# Nanobody recognition of a phage tail assembly protein: the helix and loop site

## The target surface and the nanobody

The most distinctive feature of this site is a glutamate on a helix whose exposed face is otherwise largely greasy. A binder has to satisfy that charge while also covering the hydrophobic residues around it. The target is a phage tail assembly protein from Gammaproteobacteria, and the binder is a nanobody (VHH).

Target sequence: MAKDKGAVKVIEPVTLDTPIKRGDTEITQVYVKKPNSGSLRGTSLTDLMGMDVVGLMKVLPRITNPSLTEVEIQNMDPADLVQLGSELVGFLLPKSALPGYQED

Starting nanobody sequence: DVQLVESGGGLVHPGGSLRLSCAASGRTFRMLLMGWFRQAPGKDREFVAAILYSGRFLYYADSVQGRFTISRDNDKNSVYLQMNSLKPEDTAVYYCAAWDPLTMSLPSENAAYWGRGTQVTVSS

Predicted starting complex, target first:
Amino acid sequence: MAKDKGAVKVIEPVTLDTPIKRGDTEITQVYVKKPNSGSLRGTSLTDLMGMDVVGLMKVLPRITNPSLTEVEIQNMDPADLVQLGSELVGFLLPKSALPGYQED
Amino acid sequence: DVQLVESGGGLVHPGGSLRLSCAASGRTFRMLLMGWFRQAPGKDREFVAAILYSGRFLYYADSVQGRFTISRDNDKNSVYLQMNSLKPEDTAVYYCAAWDPLTMSLPSENAAYWGRGTQVTVSS
Repeated sequence: MAKDKGAVKVIEPVTLDTPIKRGDTEITQVYVKKPNSGSLRGTSLTDLMGMDVVGLMKVLPRITNPSLTEVEIQNMDPADLVQLGSELVGFLLPKSALPGYQED
Repeated sequence: DVQLVESGGGLVHPGGSLRLSCAASGRTFRMLLMGWFRQAPGKDREFVAAILYSGRFLYYADSVQGRFTISRDNDKNSVYLQMNSLKPEDTAVYYCAAWDPLTMSLPSENAAYWGRGTQVTVSS
């Protein structure tokens, strides 16, 4: 496992507190994948680390599976948005940035 | 506006286990990162473990990896540290810390809310 270089990652979908409706079906679980530089285009890393909604509306559609729309993100339960944003922050926050961390 | 209260410390023999708890009150809606630090007598405070809001990104100091497990219950605004295979060098005051997004470009000690600490002593 990739534990030596960063966070210990739990590979599970995010379960939404408030499912997103699409016609007769619902999205209840969303996977968030690791962004690349293209996924982050047009956003500020500082804003994403602070859970800026405009930034999240740009990035989350690019990295979610199923891919969520900006409208769905704009209208989703705030607790679910924080949960998805936390996944994104997890990919952006290196272990070495934690205060008091010492490498071997 | 945020208070952190640790519990679960105590005296234990080497090889034993303890479970620390930290309950947050006040404005905890956006405590994006929560974690544990420790300070032994005469030493600097050092990082132990941290966990992001989603519970899916867990960070550990190399010295505790595999022995300690951090977890979080957002419904109770609480974070936990399960400490197994304890060693005398784990003896310290353990502090809970939390950060909100307003202060996080990088999490710094000055930007965190801190608890009062709970003593853990591992001794023969």

Residues are numbered sequentially along each chain, not by an antibody scheme. All structures here are modelled, and the binding calls follow from predicted interface quality, with no experiment behind them.

The glutamate is the target's E87. Its helix also presents V82, Q83, S86, V89, G90 and F91. M49 and G50 lie on a second helix, M51 follows in a loop, and L93, L98 and P99 form a greasy loop region nearby. In the starting model, the nanobody's CDR2 covered most of the E87 helix, with R56 forming a salt bridge to E87. CDR1 reached M51 and S86, while CDR3 and framework residue F47 lay near the loops. Each candidate below was compared with the baseline, the best design so far.

## CDR2, CDR1 and the edge of CDR3

The candidate F57->Q + P107->F is predicted to weaken binding, so the baseline stayed as it was. In the baseline, F57 in CDR2 lay against the target's A7, K9, E87, G90 and F91, and P107 in CDR3 touched L93 and P99. The variant could not be placed reliably, so its new contacts are unknown. Glutamine replaces an aromatic ring with a polar chain beside F91, which may be part of the cost, but P107->F was not tested separately.

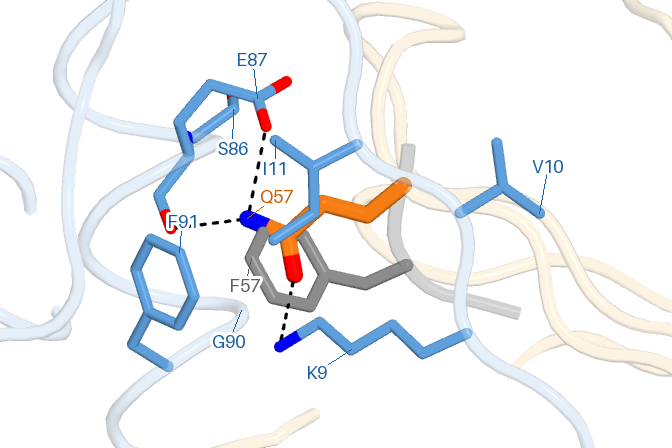
Close-up of F57->Q near target residues E87, G90 and F91, with the old side chain in gray, the new one in orange and the target's residues in blue. These views use one predicted model apiece and draw its polar contacts as dashes; the description keeps to bonds found in a majority of the models.

With L32->R + S108->Q, predicted binding was reduced, and the baseline was kept. L32 in CDR1 had rested on the target's M51 and S86, whereas S108 in CDR3 only grazed P99. The model gave no trustworthy position for either new side chain. A likely problem is arginine's positive charge where leucine had met the hydrophobic M51, although the pairing leaves some doubt.

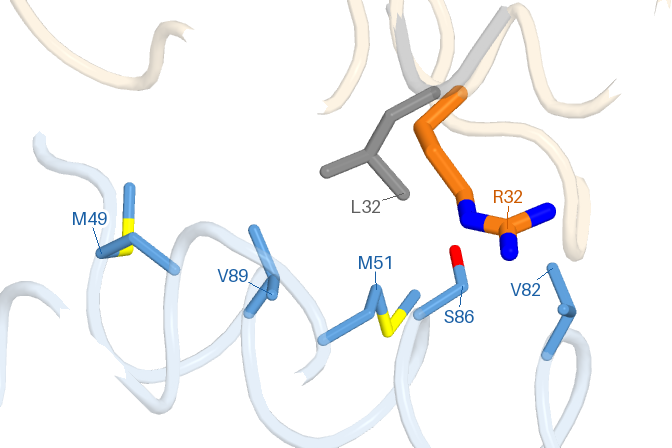
Close-up of L32->R, laid onto the earlier design's pose, with target residues M51, S86 and V89 among those drawn.

The candidate R30->S + N110->G is predicted to strengthen binding, and both mutations passed into the baseline. R30 sits in CDR1 and N110 in CDR3. Neither position held a steady contact with the target before or after the change, so the contacts do not explain the gain, and it cannot be assigned to either mutation.

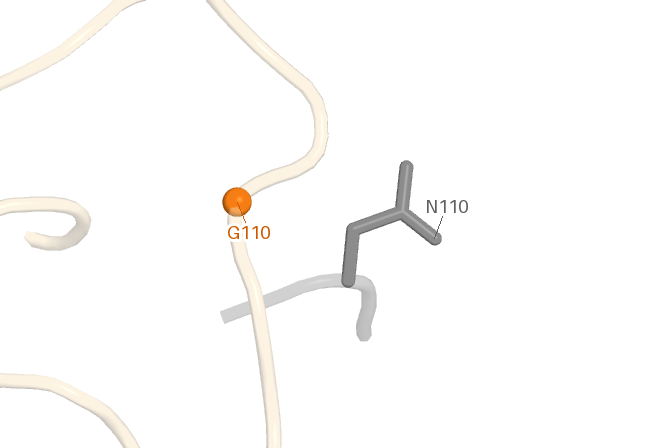
Close-up of N110->G, with the old binder laid onto the new pose and no target residue close enough to be drawn.

For Y53->W + Y59->D, predicted binding was greatly reduced, and the baseline did not change. Both positions are in CDR2. Y53 packed against the target's V82 and Q83, and its backbone hydrogen-bonded to S86. Y59 covered A7, L93, K95 and L98, and its side chain hydrogen-bonded to the backbone of L93. No dependable pose came back for the variant. Aspartate is a short, charged replacement for a large aromatic side chain in a mostly greasy spot, which probably hurt, though Y53->W may have contributed.

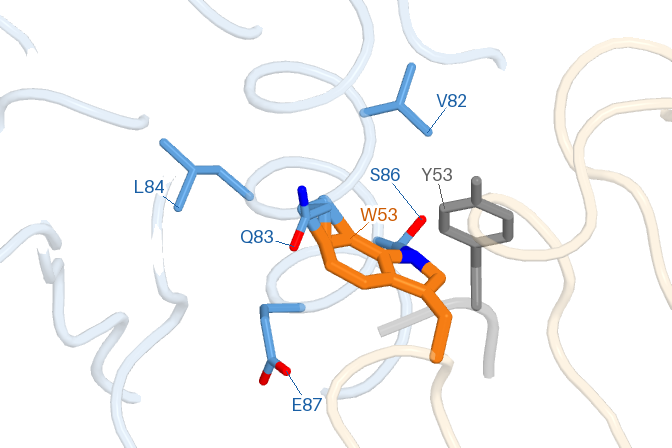
Close-up of Y53->W, with target residues V82, Q83, S86 and E87 among those drawn.

## CDR3 over T46 and M49, and the CDR2 contacts with E87

The CDR3 candidate L102->G + M104->R + P107->G is predicted to strengthen binding, and it became the new baseline. M104 had packed on the target's M49, and R104 instead hydrogen-bonded to T46. At 102, where leucine had no steady contact, glycine formed a backbone-to-backbone hydrogen bond with M49. Position 107 made no steady contact either way. The pose shifted: F47 gained P99 and L106 gained L98, while Y59 and Y60 lost contacts with K95 and W99 lost P99. The new polar contacts may have helped, but the three mutations cannot be ranked.

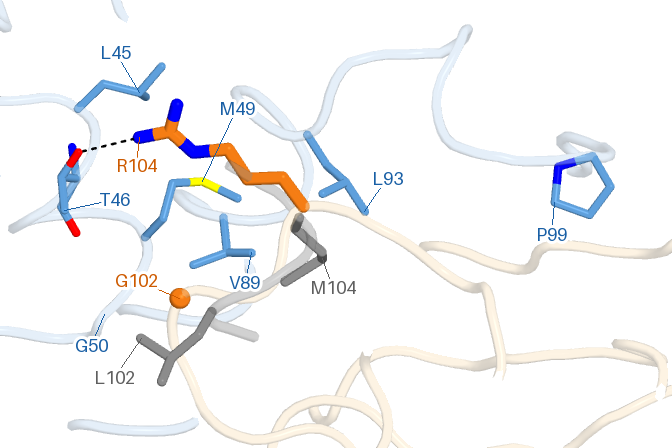
Close-up of M104->R and L102->G, with target residues T46, M49 and G50 among those drawn.

F29->L + Y53->F + L58->S is predicted to weaken binding by a large margin, and the baseline was retained. In CDR1, F29 had packed on the target's M51 and V82, but L29 only brushed V82. In CDR2, F53 kept V82 and the backbone hydrogen bond to S86 but lost Q83, and position 58 had no steady contact in either form. The pose also moved, losing T28's contact with V82 and G102's hydrogen bond with M49. Leucine is smaller than phenylalanine and lacks its ring, so it may have filled the space by M51 and V82 less well. The bundle does not prove this.

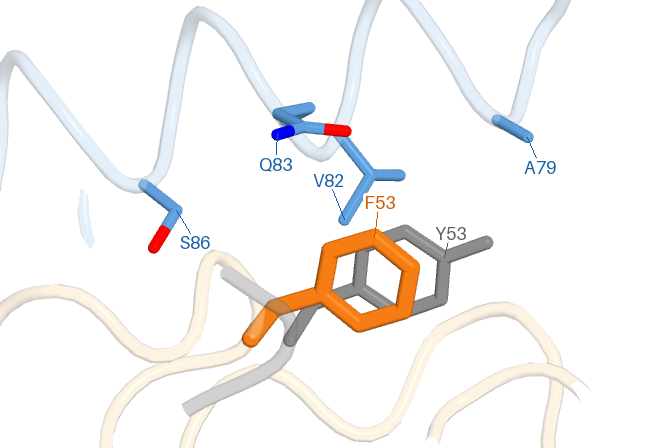
Close-up of Y53->F, with target residues A79, V82, Q83 and S86 drawn.

Three CDR2 mutations made up the candidate L52->Y + S54->G + L58->I, and its predicted binding fell sharply. The baseline stayed in place. L52 had packed on the target's V89. S54 made a backbone hydrogen bond to S86 and a side-chain hydrogen bond to E87, while L58 touched nothing steadily. The variant's pose was too uncertain to read. Glycine has no side chain with which to keep the hydrogen bond to E87, a plausible loss, but the bulkier tyrosine at 52 is also a suspect.

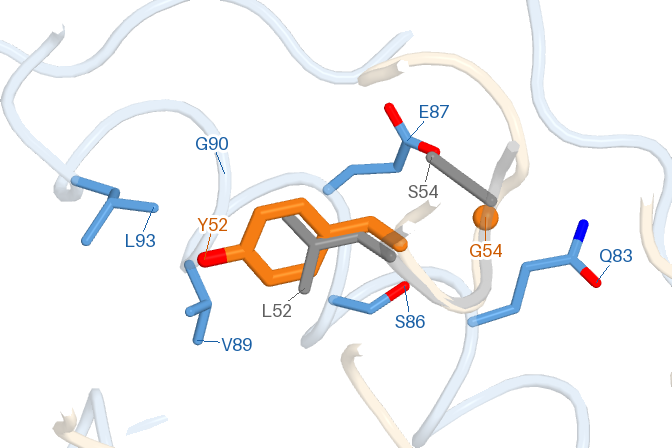
Close-up of L52->Y and S54->G, with target residues S86, E87 and V89 among those drawn.

The pair F57->R + L106->V is predicted to weaken binding severely, so neither mutation was carried forward. F57 in CDR2 covered the target's E87, G90 and F91, and L106 in CDR3 packed on L98 and P99. The new contacts could not be determined with confidence. Arginine's charge might have suited E87, but it removed the aromatic ring beside F91, which is one possible reason for the loss. The smaller valine at 106 may also have mattered.

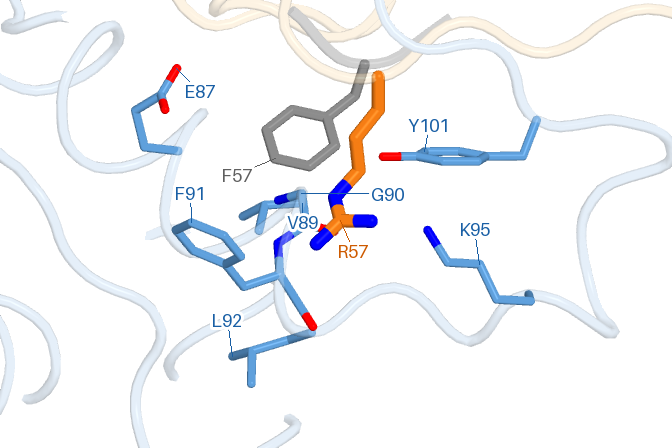
Close-up of F57->R, laid onto the earlier design's pose, with target residues E87, G90 and F91 among those drawn.

## CDR3 at G50 and CDR1 at V82

In CDR3, W99->Y + P101->L is predicted to strengthen binding by a large margin, and the pair entered the baseline. Position 99 had no steady target contact before or after. Position 101 packed on the target's G50 both as proline and as leucine, and elsewhere Y59 lost its contact with L98. The listed contacts therefore do not account for the size of the gain, and the two mutations were not separated.

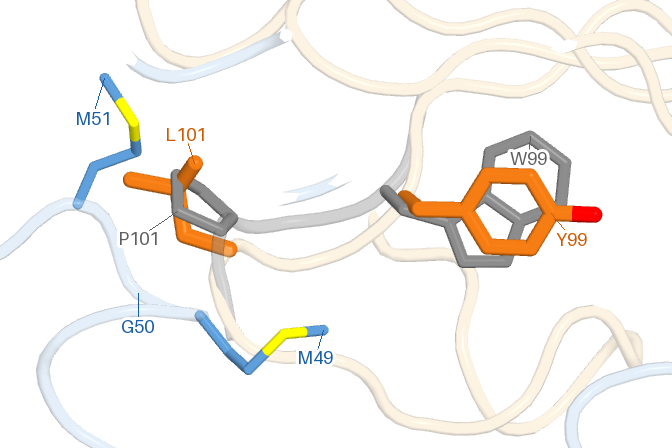
Close-up of P101->L and W99->Y, with target residues M49, G50 and M51 drawn.

Y53->F + R104->N brought a large reduction in predicted binding, and the baseline was unchanged. F53 kept its packing on the target's V82 and Q83 and its backbone hydrogen bond to S86. N104, however, lost the hydrogen bond that R104 had made to T46. Backbone hydrogen bonds from G102 to M49 and from L106 to A97 disappeared as well. Asparagine is shorter than arginine and uncharged, so the lost T46 contact is the more visible cause, though Y53->F cannot be cleared.

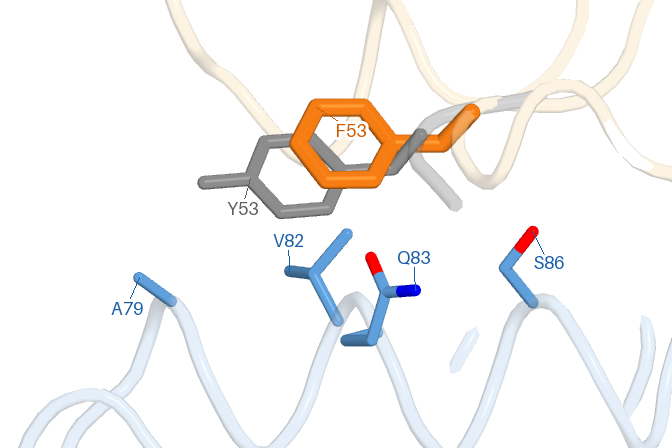
Close-up of Y53->F beside target residues A79, V82, Q83 and S86.

The candidate F29->W + G102->R is predicted to weaken binding, and the baseline held. F29 had packed on the target's M51, P78, L81 and V82, but W29 kept only M51 and V82. R102 lost glycine's backbone hydrogen bond with M49 and merely skimmed T46, M49 and G50. R56 gained contacts with V10, while T28 lost V82 and Y53 lost its hydrogen bond to S86. Both new side chains are larger than the old ones and may have crowded the interface.

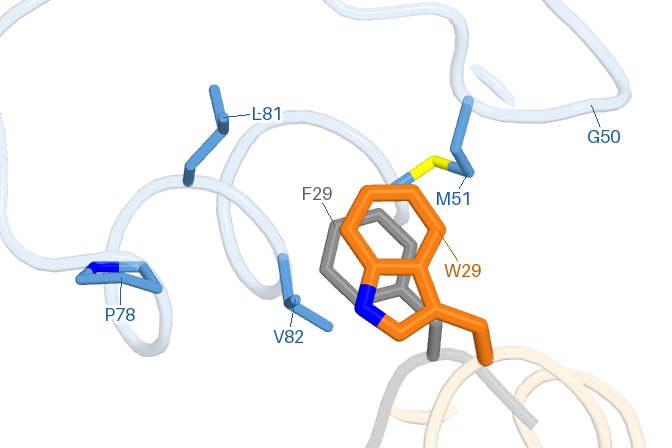
Close-up of F29->W, with target residues M51, P78, L81 and V82 among those drawn.

With Y59->H + S105->A, predicted binding was far lower, and the baseline remained. Y59 in CDR2 had packed on the target's L93. H59 packed on L98 instead, and its side chain hydrogen-bonded to the backbone of P99. Position 105 in CDR3 only skimmed A97 in both forms. The pose shifted, and CDR1 suffered: T28 and F29 lost V82, and L32 lost S86. Histidine is smaller and more polar than tyrosine, perhaps a poorer match for this greasy loop region despite its new hydrogen bond.

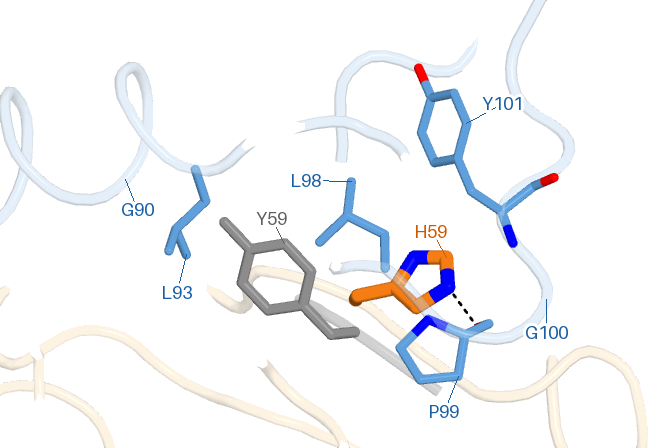
Close-up of Y59->H, with target residues L93, L98 and P99 among those drawn.

## CDR2 around E87 and CDR3 around G50

For F57->Y + L58->T + D100->Q, predicted binding was essentially unchanged, and the baseline was not replaced. Y57 kept its packing on the target's E87 and G90 and added a side-chain hydrogen bond to E87, but lost F91. Positions 58 and 100 had no steady contact before or after. Tyrosine retains the aromatic ring and adds a polar hydroxyl, so the exchange at 57 may have been roughly even.

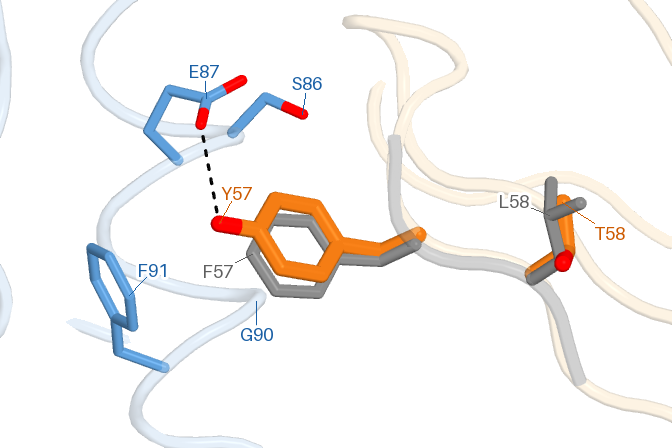
Close-up of F57->Y and L58->T, with target residues S86, E87, G90 and F91 drawn.

G55->F + G102->W is predicted to weaken binding greatly, and the baseline was left alone. Position 55 in CDR2 had no steady contact in either form. In CDR3, W102 packed on the target's T46 and G50 but gave up the backbone hydrogen bond that G102 made with M49. The pose shifted, costing T28 its contact with V82, L32 its contact with S86 and F47 its contact with L98. The bulk of tryptophan at 102 may have forced some of this, but G55->F also added a large ring.

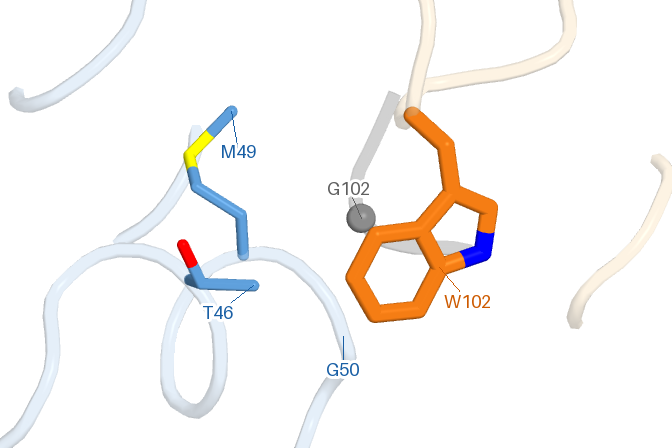
Close-up of G102->W, with target residues T46, M49 and G50 drawn.

The candidate L58->T + L101->P is predicted to weaken binding, and the baseline kept its leucines. Position 58 again made no steady contact. P101, the residue of the starting design, only skimmed the target's M49 and G50, whereas L101 had packed on G50. F29 moved from V82 to G50, and R104 lost its hydrogen bond to T46. Proline is the smaller side chain and may cover G50 less well. Because L58->T had also been part of the unchanged candidate, L101->P is the likelier cause, though this is not proven.

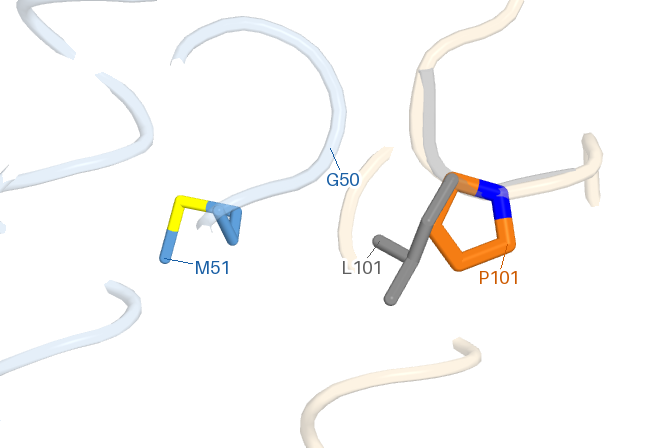
Close-up of L101->P, with target residues G50 and M51 drawn.

T28->D + Y53->R is predicted to weaken binding strongly, and the baseline was unaffected. T28 in CDR1 and Y53 in CDR2 both packed on the target's V82. Y53 also covered Q83 and made its backbone hydrogen bond to S86. The variant's placement was too unsure to show what replaced these contacts. Both mutations put a charge where an uncharged side chain had met hydrophobic V82, a probable mismatch, but their shares of the loss are unknown.

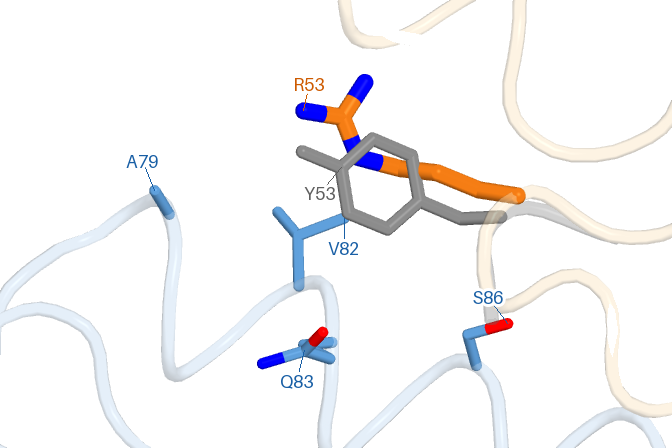
Close-up of Y53->R, with target residues A79, V82, Q83 and S86 drawn.

The CDR2 pair R56->N + F57->Y is predicted to weaken binding, and the baseline stood. R56 had formed a salt bridge with the target's E87, and its side chain hydrogen-bonded to the backbone of E12 and P13. N56 kept hydrogen bonds to E87 and the E12 backbone and gained V10, but lost the salt bridge. Y57 retained the packing of F57 and added K9 and a hydrogen bond to the backbone of E87. Asparagine carries no charge to pair with E87, so R56->N is the likelier cause, especially as F57->Y had appeared in the unchanged candidate.

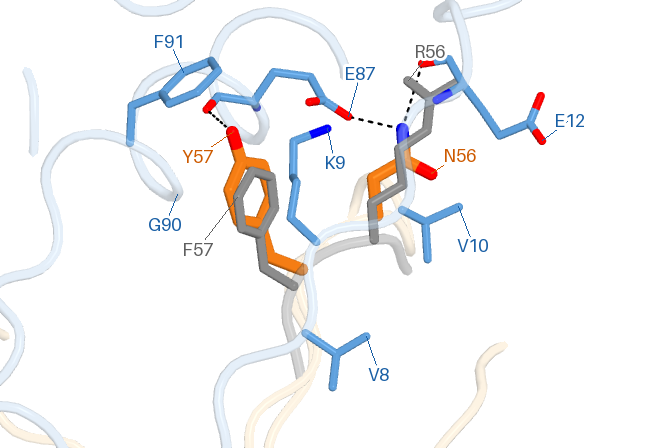
Close-up of R56->N and F57->Y, with target residues V10, E12, E87 and F91 among those drawn.

## The complete interface

The best design overall was the baseline set by W99->Y + P101->L, which also carried R30->S, N110->G, L102->G, M104->R and P107->G. Its predicted binding is far stronger than that of the starting nanobody, and its modelled interface is confident.

Final nanobody sequence: DVQLVESGGGLVHPGGSLRLSCAASGRTFSMLLMGWFRQAPGKDREFVAAILYSGRFLYYADSVQGRFTISRDNDKNSVYLQMNSLKPEDTAVYYCAAYDLGTRSLGSEGAAYWGRGTQVTVSS

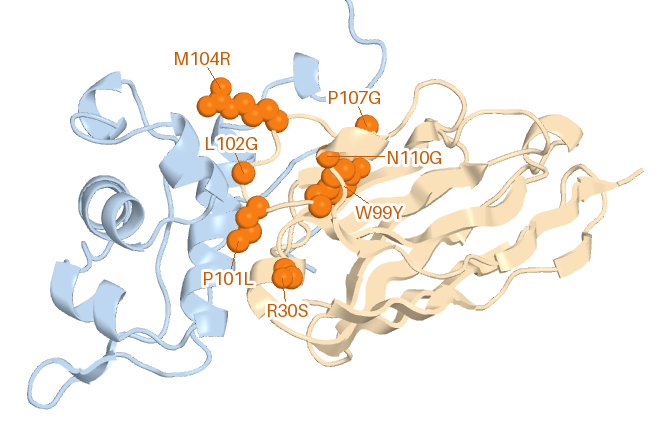
The whole final complex, with the target in pale blue, the binder in pale orange and the side chains that differ from the start as orange spheres.

## What this target wants from a binder

The predictions favor a CDR2 that handles E87 and its greasy neighbours together. At 56, arginine supplies the matching charge for E87. At 57, an aromatic ring is favored: tyrosine appeared in an unchanged candidate, while glutamine and arginine appeared only in weaker ones. S54 suits S86 and E87, and L52 suits V89, although their replacements were tested only together.

Tyrosine is the favored residue at 53 and 59. Every replacement tried at either position belonged to a much weaker candidate, but always alongside other mutations. In CDR1, phenylalanine at 29 and leucine at 32 suit the hydrophobic patch around M51, and F29 also reaches V82. Charge near V82 or M51 is best avoided.

In CDR3, the predictions favor glycine at 102, where arginine and tryptophan both cost the backbone hydrogen bond with M49. They also favor arginine at 104 to reach T46 and leucine at 101 over G50. L106 complements A97 and L98, but its one replacement was paired with F57->R, so that preference is tentative. Finally, the gains that came with mutations at 30, 99 and 110 have no explanation in direct contacts, and are better treated as observations than as rules.